The target is Sjogrens syndrome scleroderma autoantigen 1 from Candidatus Methanomethylicaceae, possibly a single domain of it: MSTRDSQVKRMADLLREGATMLSQACPECKTPLFRLSSGEVICPGCNKRVVFAKPSETERVAAQAVVASGLEDVIVAKISEVQSSLQMTRDLSEIERHVGVLSSLFDLLEKVRGAKR

The starting binder is a nanobody: QVQLVESGGGLVQTGGSLRLSCAASGRTDGVDVEGWFRQAPGKEREFVSSIDMLAGMLFYANSVKGRFTISRDNAKNTVYLQMNSLKAEDTAVYYCAAKSARRTGIGNLGVWPYWGQGTQVTVSS

The two are predicted to dock like this:
């Protein structure tokens, strides 16, 4: 089982448990961040707690952020659509298919976030 | 070419607080992420906290979230670690580290090319 497959399973479990996937990705492992029901934000790839910095504590490249946000938002929206369908699916083969689609979407999301070079 | 100098370590009682500082100097234009690691006697060096200045995100090890706060003063090129509610298990040498955002894997010591000399924190009961 690849590291990507393990991360997809972990993310699927978080969604099943009611966590909300955020539009921001982890800059280290490029997976989407999740807000738990407790309100805490985590990166499932790094297994670390995440807090968003104040603008005064950061230096950002605005143009890079705009490009990544546009395509990233589309991918995130599709992930949410598949999650909703997965919650209504009872058939084991359909569940596997939905998880496979999620894996592909997260892979694409990783590539989009990695293109920030 | 980046030099990191830690300060603020010392001896403190359980429940007390300390503030560590890490001043960066030299060519810092390639430094996007700064962080803190710690190493207790007989244990491996472990990630504590970091700030990604490019992505605007703070990271915390689960063991210190809620008690430790990382922050940065951009004008001084200085990163701080505010440590509250200190426990005996927080006793360690604390190291400041820095890297570019292109080097990924914040818990992997090998992705951090710049390190300070370390500052001792001792928590006594």
């Amino acid at each position: 089982m690849s590291t990507r497959d393990s991360q997809v399973k972990r993310m699927a479990d978080l969604l099943r448990e009611g966590a909300t996937m955020l539009s921001q990705a982890c800059p280290e492992c490029k997976t989407p961040l999740f807000r738990l029901s407790s309100g805490e934000v985590i990166c499932p790839g790094c297994n670390k707690r995440v807090v968003f910095a104040k603008p005064s504590e950061t230096e950002r490249v605005a143009a890079q952020a705009v490009v990544a946000s546009g395509l990233e938002d589309v991918i995130v929206a599709k992930i949410s659509e598949v999650q909703s369908s997965l919650q209504m699916t009872r058939d084991l083969s359909e569940i596997e298919r939905h998880v496979g689609v999620l894996s592909s979407l997260f892979d694409l999301l990783e590539k989009v976030r990695g293109a920030k070079r | 070419q980046v030099q990191l100098v830690e300060s603020g370590g010392g001896l403190v009682q359980t429940g007390g607080s300390l503030r560590l500082s890490c001043a960066a100097s030299g060519r810092t234009d390639g430094v996007d992420v700064e962080g803190w690691f710690r190493q207790a006697p007989g244990k491996e060096r472990e990630f504590v906290s970091s700030i990604d200045m490019l992505a605007g995100m703070l990271f915390y090890a689960n063991s210190v979230k809620g008690r430790f706060t990382i922050s940065r003063d951009n004008a001084k090129n200085t990163v701080y670690l505010q440590m509250n509610s200190l426990k005996a298990e927080d006793t360690a040498v604390y190291y400041c580290a820095a890297k570019s955002a292109r080097r990924t894997g914040i818990g992997n010591l090998g992705v951090w090319p710049y390190w300070g000399q370390g500052t001792q924190v001792t928590v006594s009961s």

The site combines a target loop carrying Cys26, Pro27 and Glu28 with a strand running through Lys48 to Phe52. The nanobody's CDR2 region pairs with that strand, backbone to backbone, while CDR3 meets the loop. Numbering is sequential along each chain and follows no antibody scheme.

All structures and outcomes here are predictions, with no measured affinity behind them. Each variant carries substitutions in the nanobody and is compared with the working design, the best so far.

## Variant 1

Problem: What follows from changing Met57 to Lys in CDR2 and Ile106 to Lys in CDR3?

Solution: Predicted affinity falls sharply, and no reliable pose emerges. Met57 normally rests against the target's Pro27, Leu33, Val50 and Phe52, and Ile106 against its Glu28. A charge probably suits that hydrophobic patch poorly, though either lysine could be responsible.

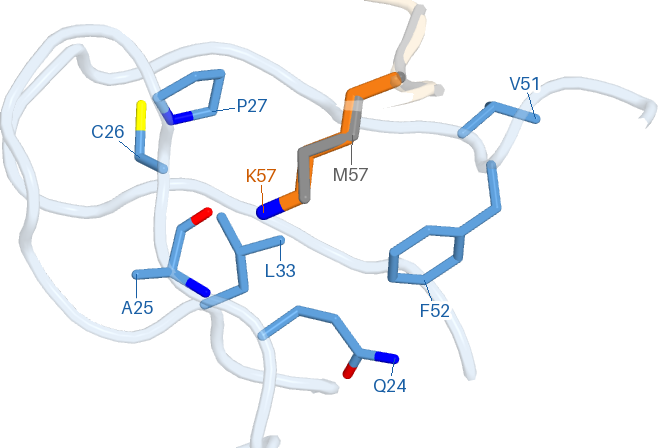
Met57 to Lys, overlaid on the earlier pose near target Pro27, Leu33 and Phe52, with the old side chain gray, the new orange and the target blue. Throughout, dashed lines are the polar contacts of just the one model drawn; the description keeps to bonds found in a majority of the models.

## Variant 2

Problem: How does the design fare with Val33 to Tyr in CDR1 and Gly56 to Gln in CDR2?

Solution: Computed binding goes down steeply, leaving the complex uncertain. Val33 only grazes target Glu28, while Gly56 hydrogen-bonds to the backbone of target Ala53. Either larger side chain may crowd the interface.

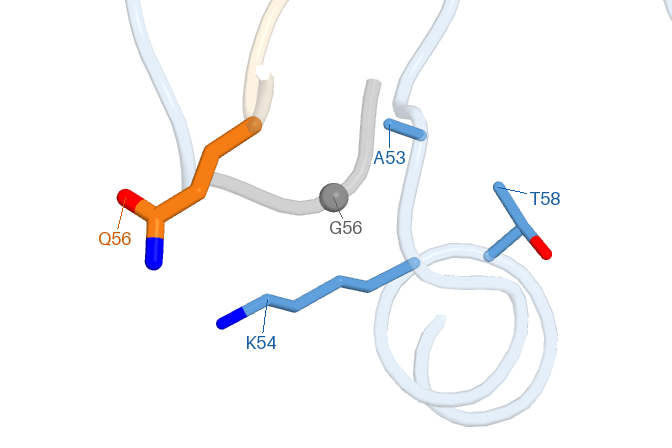
Gly56 to Gln, with target Ala53, Lys54 and Thr58.

## Variant 3

Problem: What do Leu54 to Gly and Gly56 to Thr, both in CDR2, do?

Solution: The variant is inferior by the score. Thr56 keeps the backbone bond to target Ala53, but Gly54 gives up a faint touch on target Arg60 and Val61. The pose shifts, separating binder Ala55 from target Pro27 and binder Asn74 from target Ser56. Moving the glycine may reshape the turn.

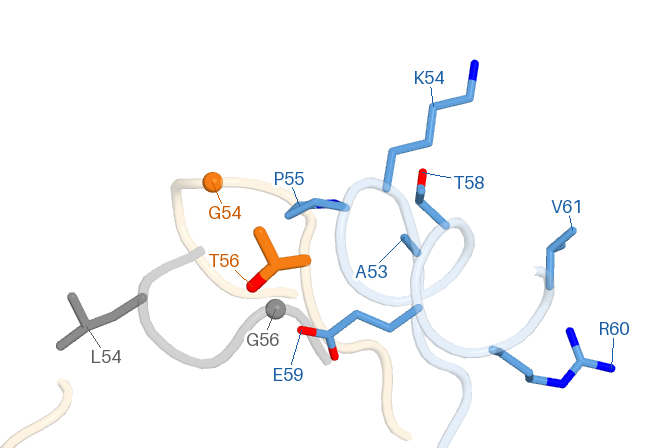
Gly56 to Thr and Leu54 to Gly, with target Ala53, Arg60 and Val61.

## Variant 4

Problem: What comes of Leu54 to Trp and Met57 to Trp in CDR2?

Solution: Predicted affinity falls a long way, with no dependable placement of the binder. Leu54 is peripheral, but Met57 fits the target's hydrophobic patch, where a rigid double ring may be too bulky. Neither tryptophan is tested alone.

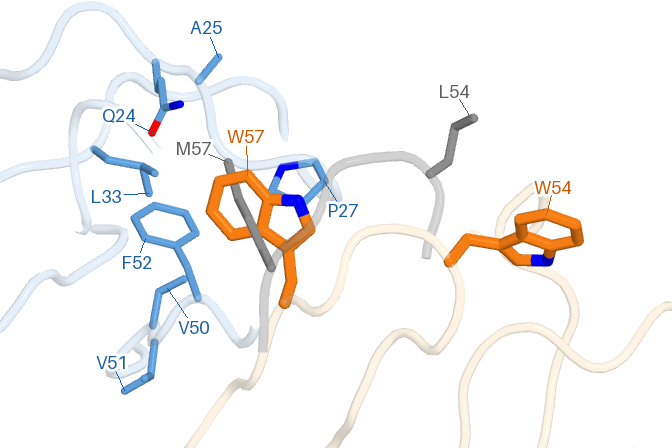
Met57 to Trp and Leu54 to Trp, with target Pro27, Leu33, Val50 and Phe52.

## Variant 5

Problem: How do Met53 to Leu and Leu54 to Val in CDR2 affect the design?

Solution: Computed binding goes up, and this becomes the working design. Met53 merely brushes target residues 57 to 60, whereas Leu53 settles against target Thr58. Val54 stays marginal, near target Arg60 and Arg117. Compact hydrophobic side chains may fit this edge better, though the pair shares the credit.

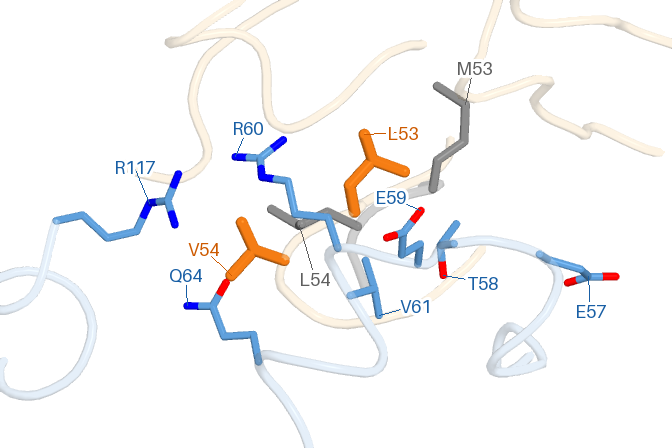
Met53 to Leu and Leu54 to Val, with target Thr58, Arg60 and Arg117.

## Variant 6

Problem: What happens with Val33 to Gly in CDR1 and Phe59 to Arg in CDR2?

Solution: This variant is far inferior by the score, and its pose is unresolved. Phe59 covers the target's Cys26, Pro27 and Val50, a nonpolar surface probably ill suited to arginine. Gly33 may also loosen CDR1.

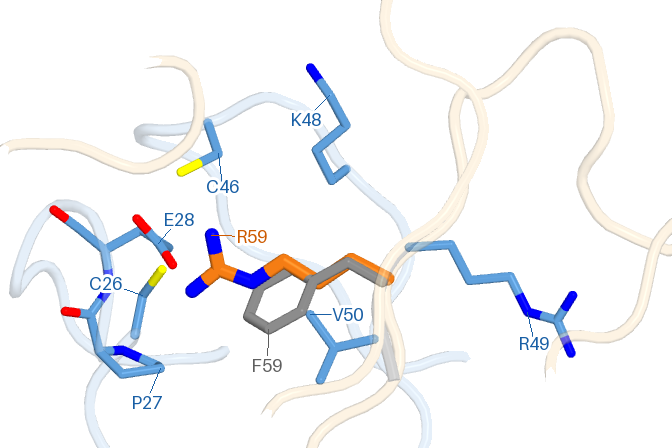
Phe59 to Arg, overlaid on the earlier pose, with target Cys26, Pro27 and Val50.

## Variant 7

Problem: What if Phe59 to Arg is paired with Ile106 to Phe in CDR3?

Solution: Predicted affinity again falls sharply, without a trustworthy pose. The recurrence casts suspicion on losing the ring at 59, although Phe106 could also disturb the fit that isoleucine makes against target Glu28.

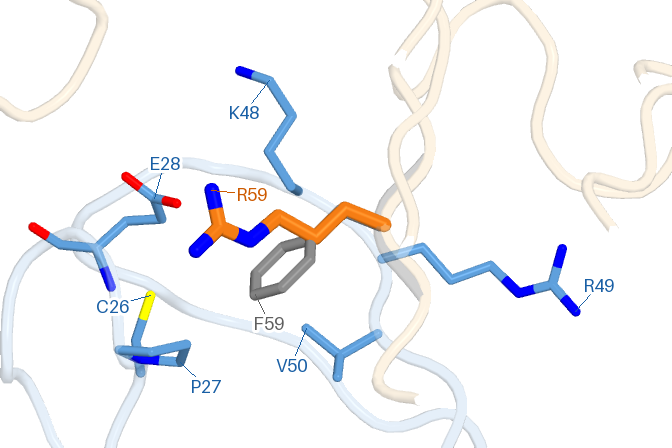
Phe59 to Arg, overlaid on the earlier pose, with target Pro27, Glu28 and Val50.

## Variant 8

Problem: What is the effect of Lys99 to Arg and Gly107 to Asp, both in CDR3?

Solution: Predicted affinity rises, and both substitutions enter the working design. Arg99 preserves the salt bridge to target Glu28. Asp107 adds one to target Lys48, where glycine had no lasting contact, and binder Ile106 now reaches target Cys46. Matching both target charges plausibly explains the gain.

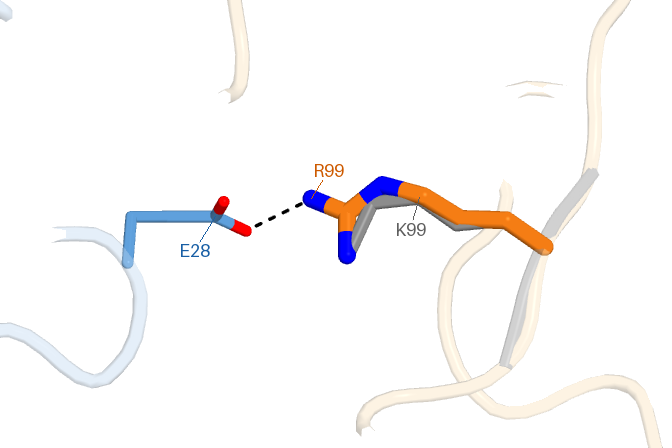
Lys99 to Arg beside target Glu28, with the old binder overlaid on the new pose.

## Variant 9

Problem: Where do Asp32 to Leu in CDR1 and Gly105 to Tyr in CDR3 lead?

Solution: Computed binding goes down heavily. Leu32 gains contact with target Ala65, but Tyr105 loses the backbone hydrogen bond that glycine made to target Glu28. The pose moves, binder Thr104 leaves Glu28, and binder Ile106 loses its hydrogen bond there and its contact with target Cys46. This turn may need glycine's small size.

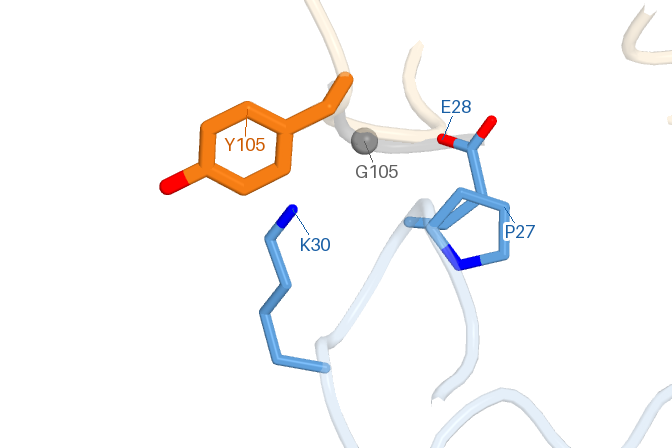
Gly105 to Tyr near target Pro27, Glu28 and Lys30, with the old binder overlaid on the new pose.

## Variant 10

Problem: How do Leu53 to Ile in CDR2 and Ile106 to Glu in CDR3 perform?

Solution: Predicted affinity falls. Leu53, which lies against target Val61 in the current model, gives way to an isoleucine against target Thr58. Glu106 keeps the backbone bond to target Glu28 and forms a salt bridge with target Lys48, but loses target Cys46. It also puts a negative charge beside Glu28, and that repulsion may outweigh the new bridge.

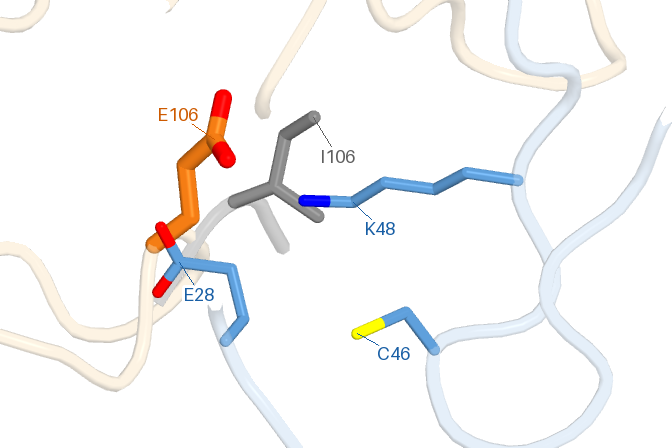
Ile106 to Glu, with target Glu28, Cys46 and Lys48.

## Variant 11

Problem: What results when Gly30 to Tyr in CDR1 accompanies Leu53 to Ile?

Solution: Computed binding is about level, so the working design stays. Position 30 makes no lasting contact either way, and Ile53 lets go of target Val61 at little apparent cost. This points toward Glu106 as the previous variant's liability.

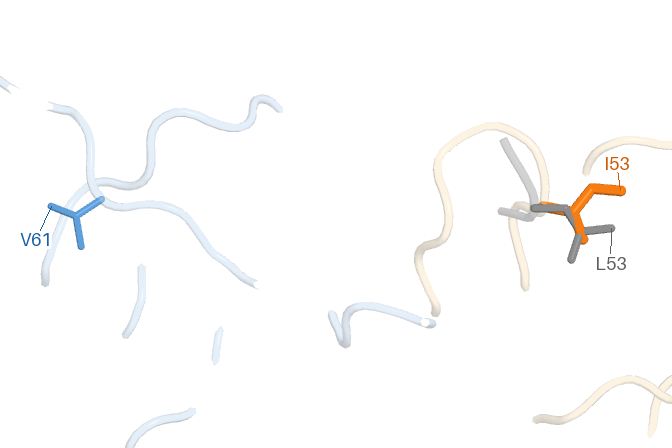
Leu53 to Ile, with target Val61.

## Variant 12

Problem: What do Asp52 to Glu in CDR2 and Ser100 to Phe in CDR3 bring?

Solution: Predicted affinity hardly moves, and neither is kept. The longer Glu52 reaches target Pro27 and Glu28 but still sets like charges together, perhaps offsetting the added contact. Phe100, like serine, stays clear of the target.

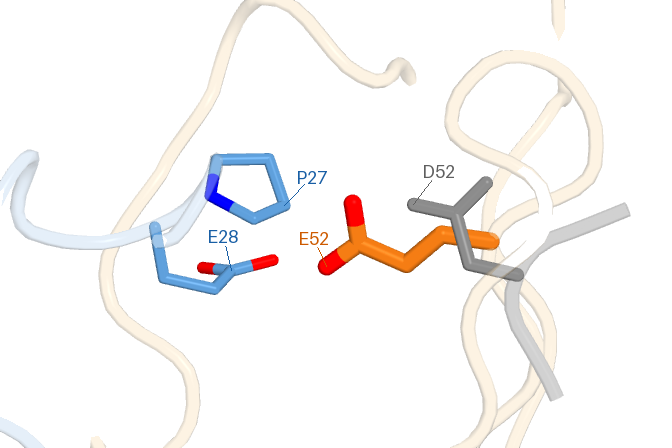
Asp52 to Glu, with target Pro27 and Glu28.

## Variant 13

Problem: How does the complex respond to Met57 to Ala in CDR2 and Ile106 to Tyr in CDR3?

Solution: Computed binding goes down drastically, and no convincing pose remains. Alanine is probably too short to cover the target's hydrophobic patch as methionine does. Tyrosine may also be too large where Ile106 meets target Glu28 and Cys46.

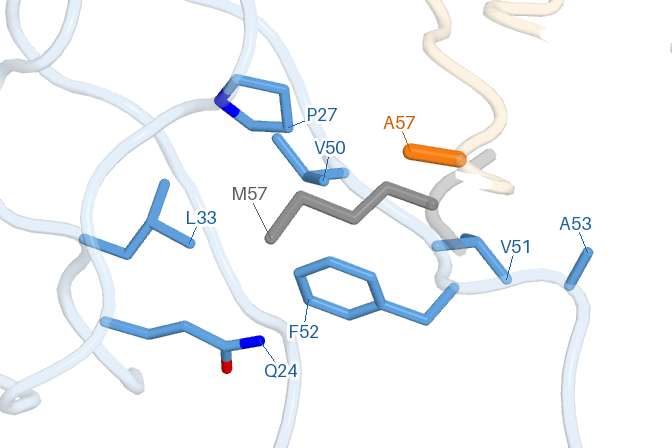
Met57 to Ala, with target Pro27, Leu33, Val50 and Phe52.

## Variant 14

Problem: What follows from Asp52 to Val in CDR2 and Thr104 to Arg in CDR3?

Solution: By the score, the result is inferior. Val52 removes a like-charge pairing with target Glu28 but makes little contact. Arg104 lies against Glu28 as threonine did, yet brings positive charge near target Lys30. That repulsion may contribute to a shifted pose, in which binder Ile106 loses its hydrogen bond to Glu28 and binder Ala55 leaves target Pro27.

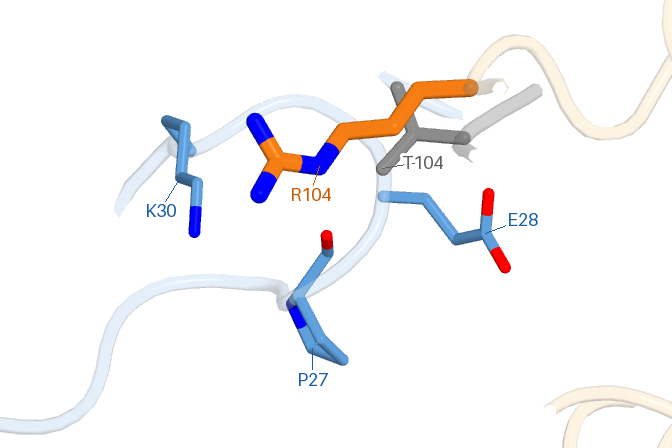
Thr104 to Arg, with target Pro27, Glu28 and Lys30.

## Variant 15

Problem: How do Leu58 to Met and Phe59 to Tyr in CDR2 fare?

Solution: Predicted affinity falls. Met58 retains leucine's backbone bond to target Val51 and its packing against Val51 and Ala53. Tyr59 keeps target Cys26 and Val50 but trades Pro27 for Glu28 and Lys48. Its hydroxyl may draw the ring off the proline, though a cost from Met58 cannot be excluded.

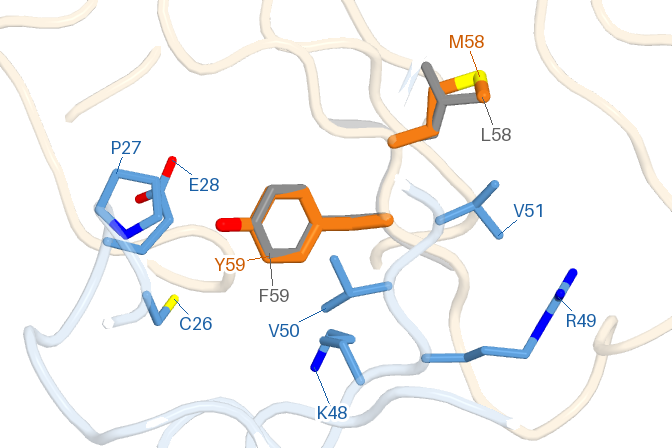
Phe59 to Tyr and Leu58 to Met, with target Pro27, Glu28, Lys48 and Val51.

## Variant 16

Problem: What comes of Asp29 to Leu in CDR1 and Arg102 to Ser in CDR3?

Solution: Computed binding holds roughly steady, and the working design stands. Neither position engages the target consistently, before or after. A new backbone hydrogen bond from binder Val31 to target Arg60 brings no evident benefit.

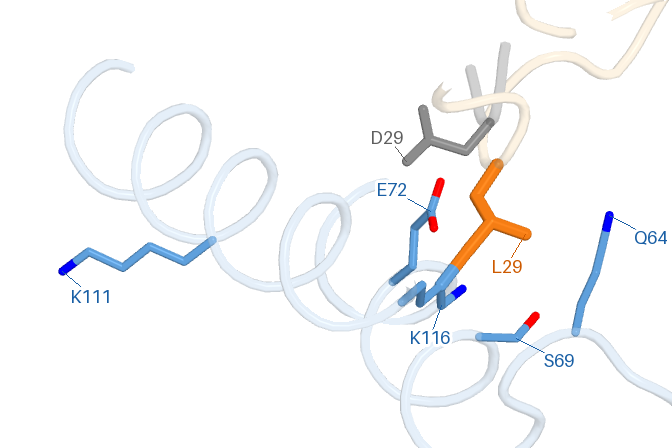
Asp29 to Leu, with target Gln64, Ser69 and Lys116.

## Variant 17

Problem: What happens with Ile51 to Phe in CDR2 and Arg99 to Leu in CDR3?

Solution: The variant is greatly inferior by the score, and the binder cannot be placed with confidence. Leucine cannot replace Arg99's salt bridge to target Glu28, a likely cost. Ile51 only skims target Glu57, but a ring there might distort CDR2.

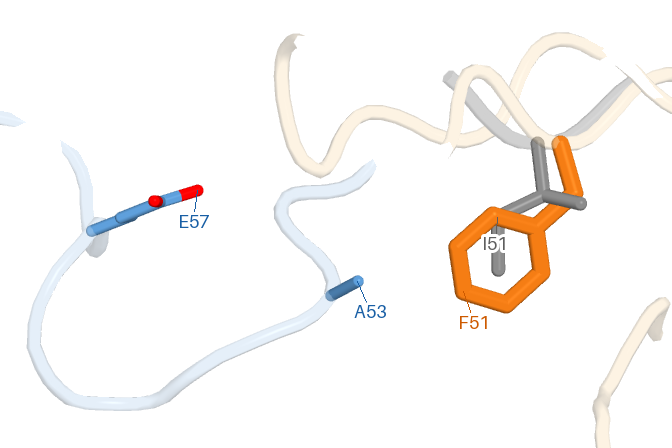
Ile51 to Phe, with target Ala53 and Glu57.

## Variant 18

Problem: What is the effect of Glu34 to Tyr in CDR1 and Thr104 to Pro in CDR3?

Solution: Computed binding goes up, and both are carried forward. Position 34 remains out of steady contact, and Pro104 rests on target Glu28 as threonine did. Elsewhere, binder Val31, Phe59 and Arg72 gain contacts with target Arg60, Glu28 and Glu57, respectively. The substituted residues' own contacts do not explain the gain. Proline may stiffen the loop, or losing Glu34 may ease repulsion from Glu28.

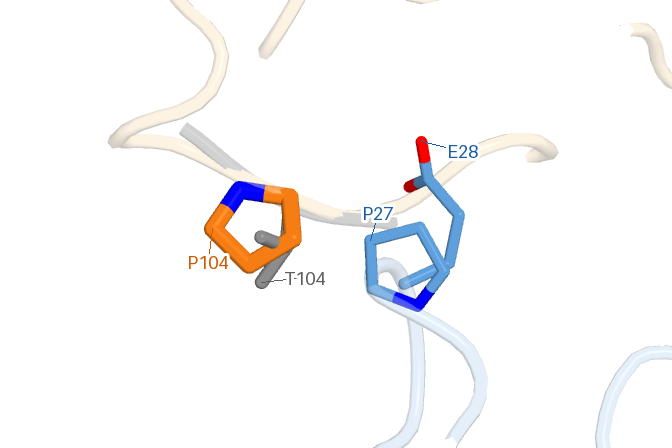
Thr104 to Pro near target Pro27 and Glu28, with the old binder overlaid on the new pose.

## The final design

Variant 18 is the best overall, far superior to the start by the score, with a confidently predicted interface. It carries Glu34 to Tyr, Met53 to Leu, Leu54 to Val, Lys99 to Arg, Thr104 to Pro and Gly107 to Asp.

Its sequence is: QVQLVESGGGLVQTGGSLRLSCAASGRTDGVDVYGWFRQAPGKEREFVSSIDLVAGMLFYANSVKGRFTISRDNAKNTVYLQMNSLKAEDTAVYYCAARSARRPGIDNLGVWPYWGQGTQVTVSS

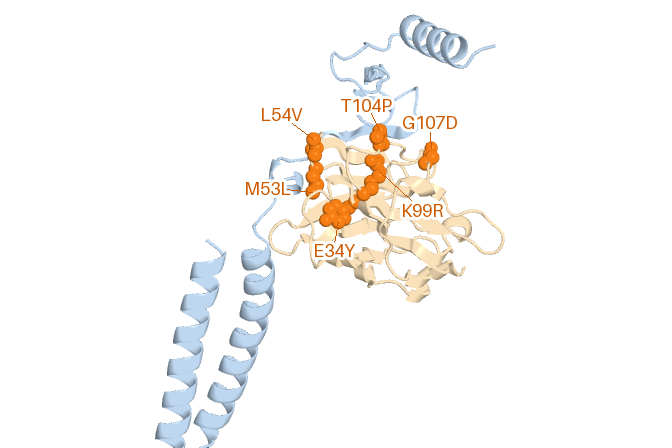
The final complex, target pale blue and binder pale orange, with side chains that differ from the start as orange spheres.

## What this target wants

The predictions favor a nonpolar CDR2 face, with flexible Met57 on the target's Pro27, Leu33, Val50 and Phe52, and aromatic Phe59 on its Cys26, Pro27 and Val50. Binder Gly56, Leu58 and Tyr60 align this face through backbone hydrogen bonds to target Ala53, Val51 and Arg49. Compact hydrophobic residues suit binder positions 53 and 54.

In CDR3, they favor a positive side chain at 99 for target Glu28 and a negative one at 107 for target Lys48. Between them, Pro104, Gly105 and Ile106 wrap around Glu28, the last two bonding to it through their backbones.

Because substitutions come in pairs, individual blame remains an inference. Still, the predictions argue against charge or a large size change at binder position 57, polar groups at 59, replacing the glycines at 56 and 105, and charged or aromatic residues at 106. They also discourage removing the charge at 99 or adding a positive one at 104, near target Lys30.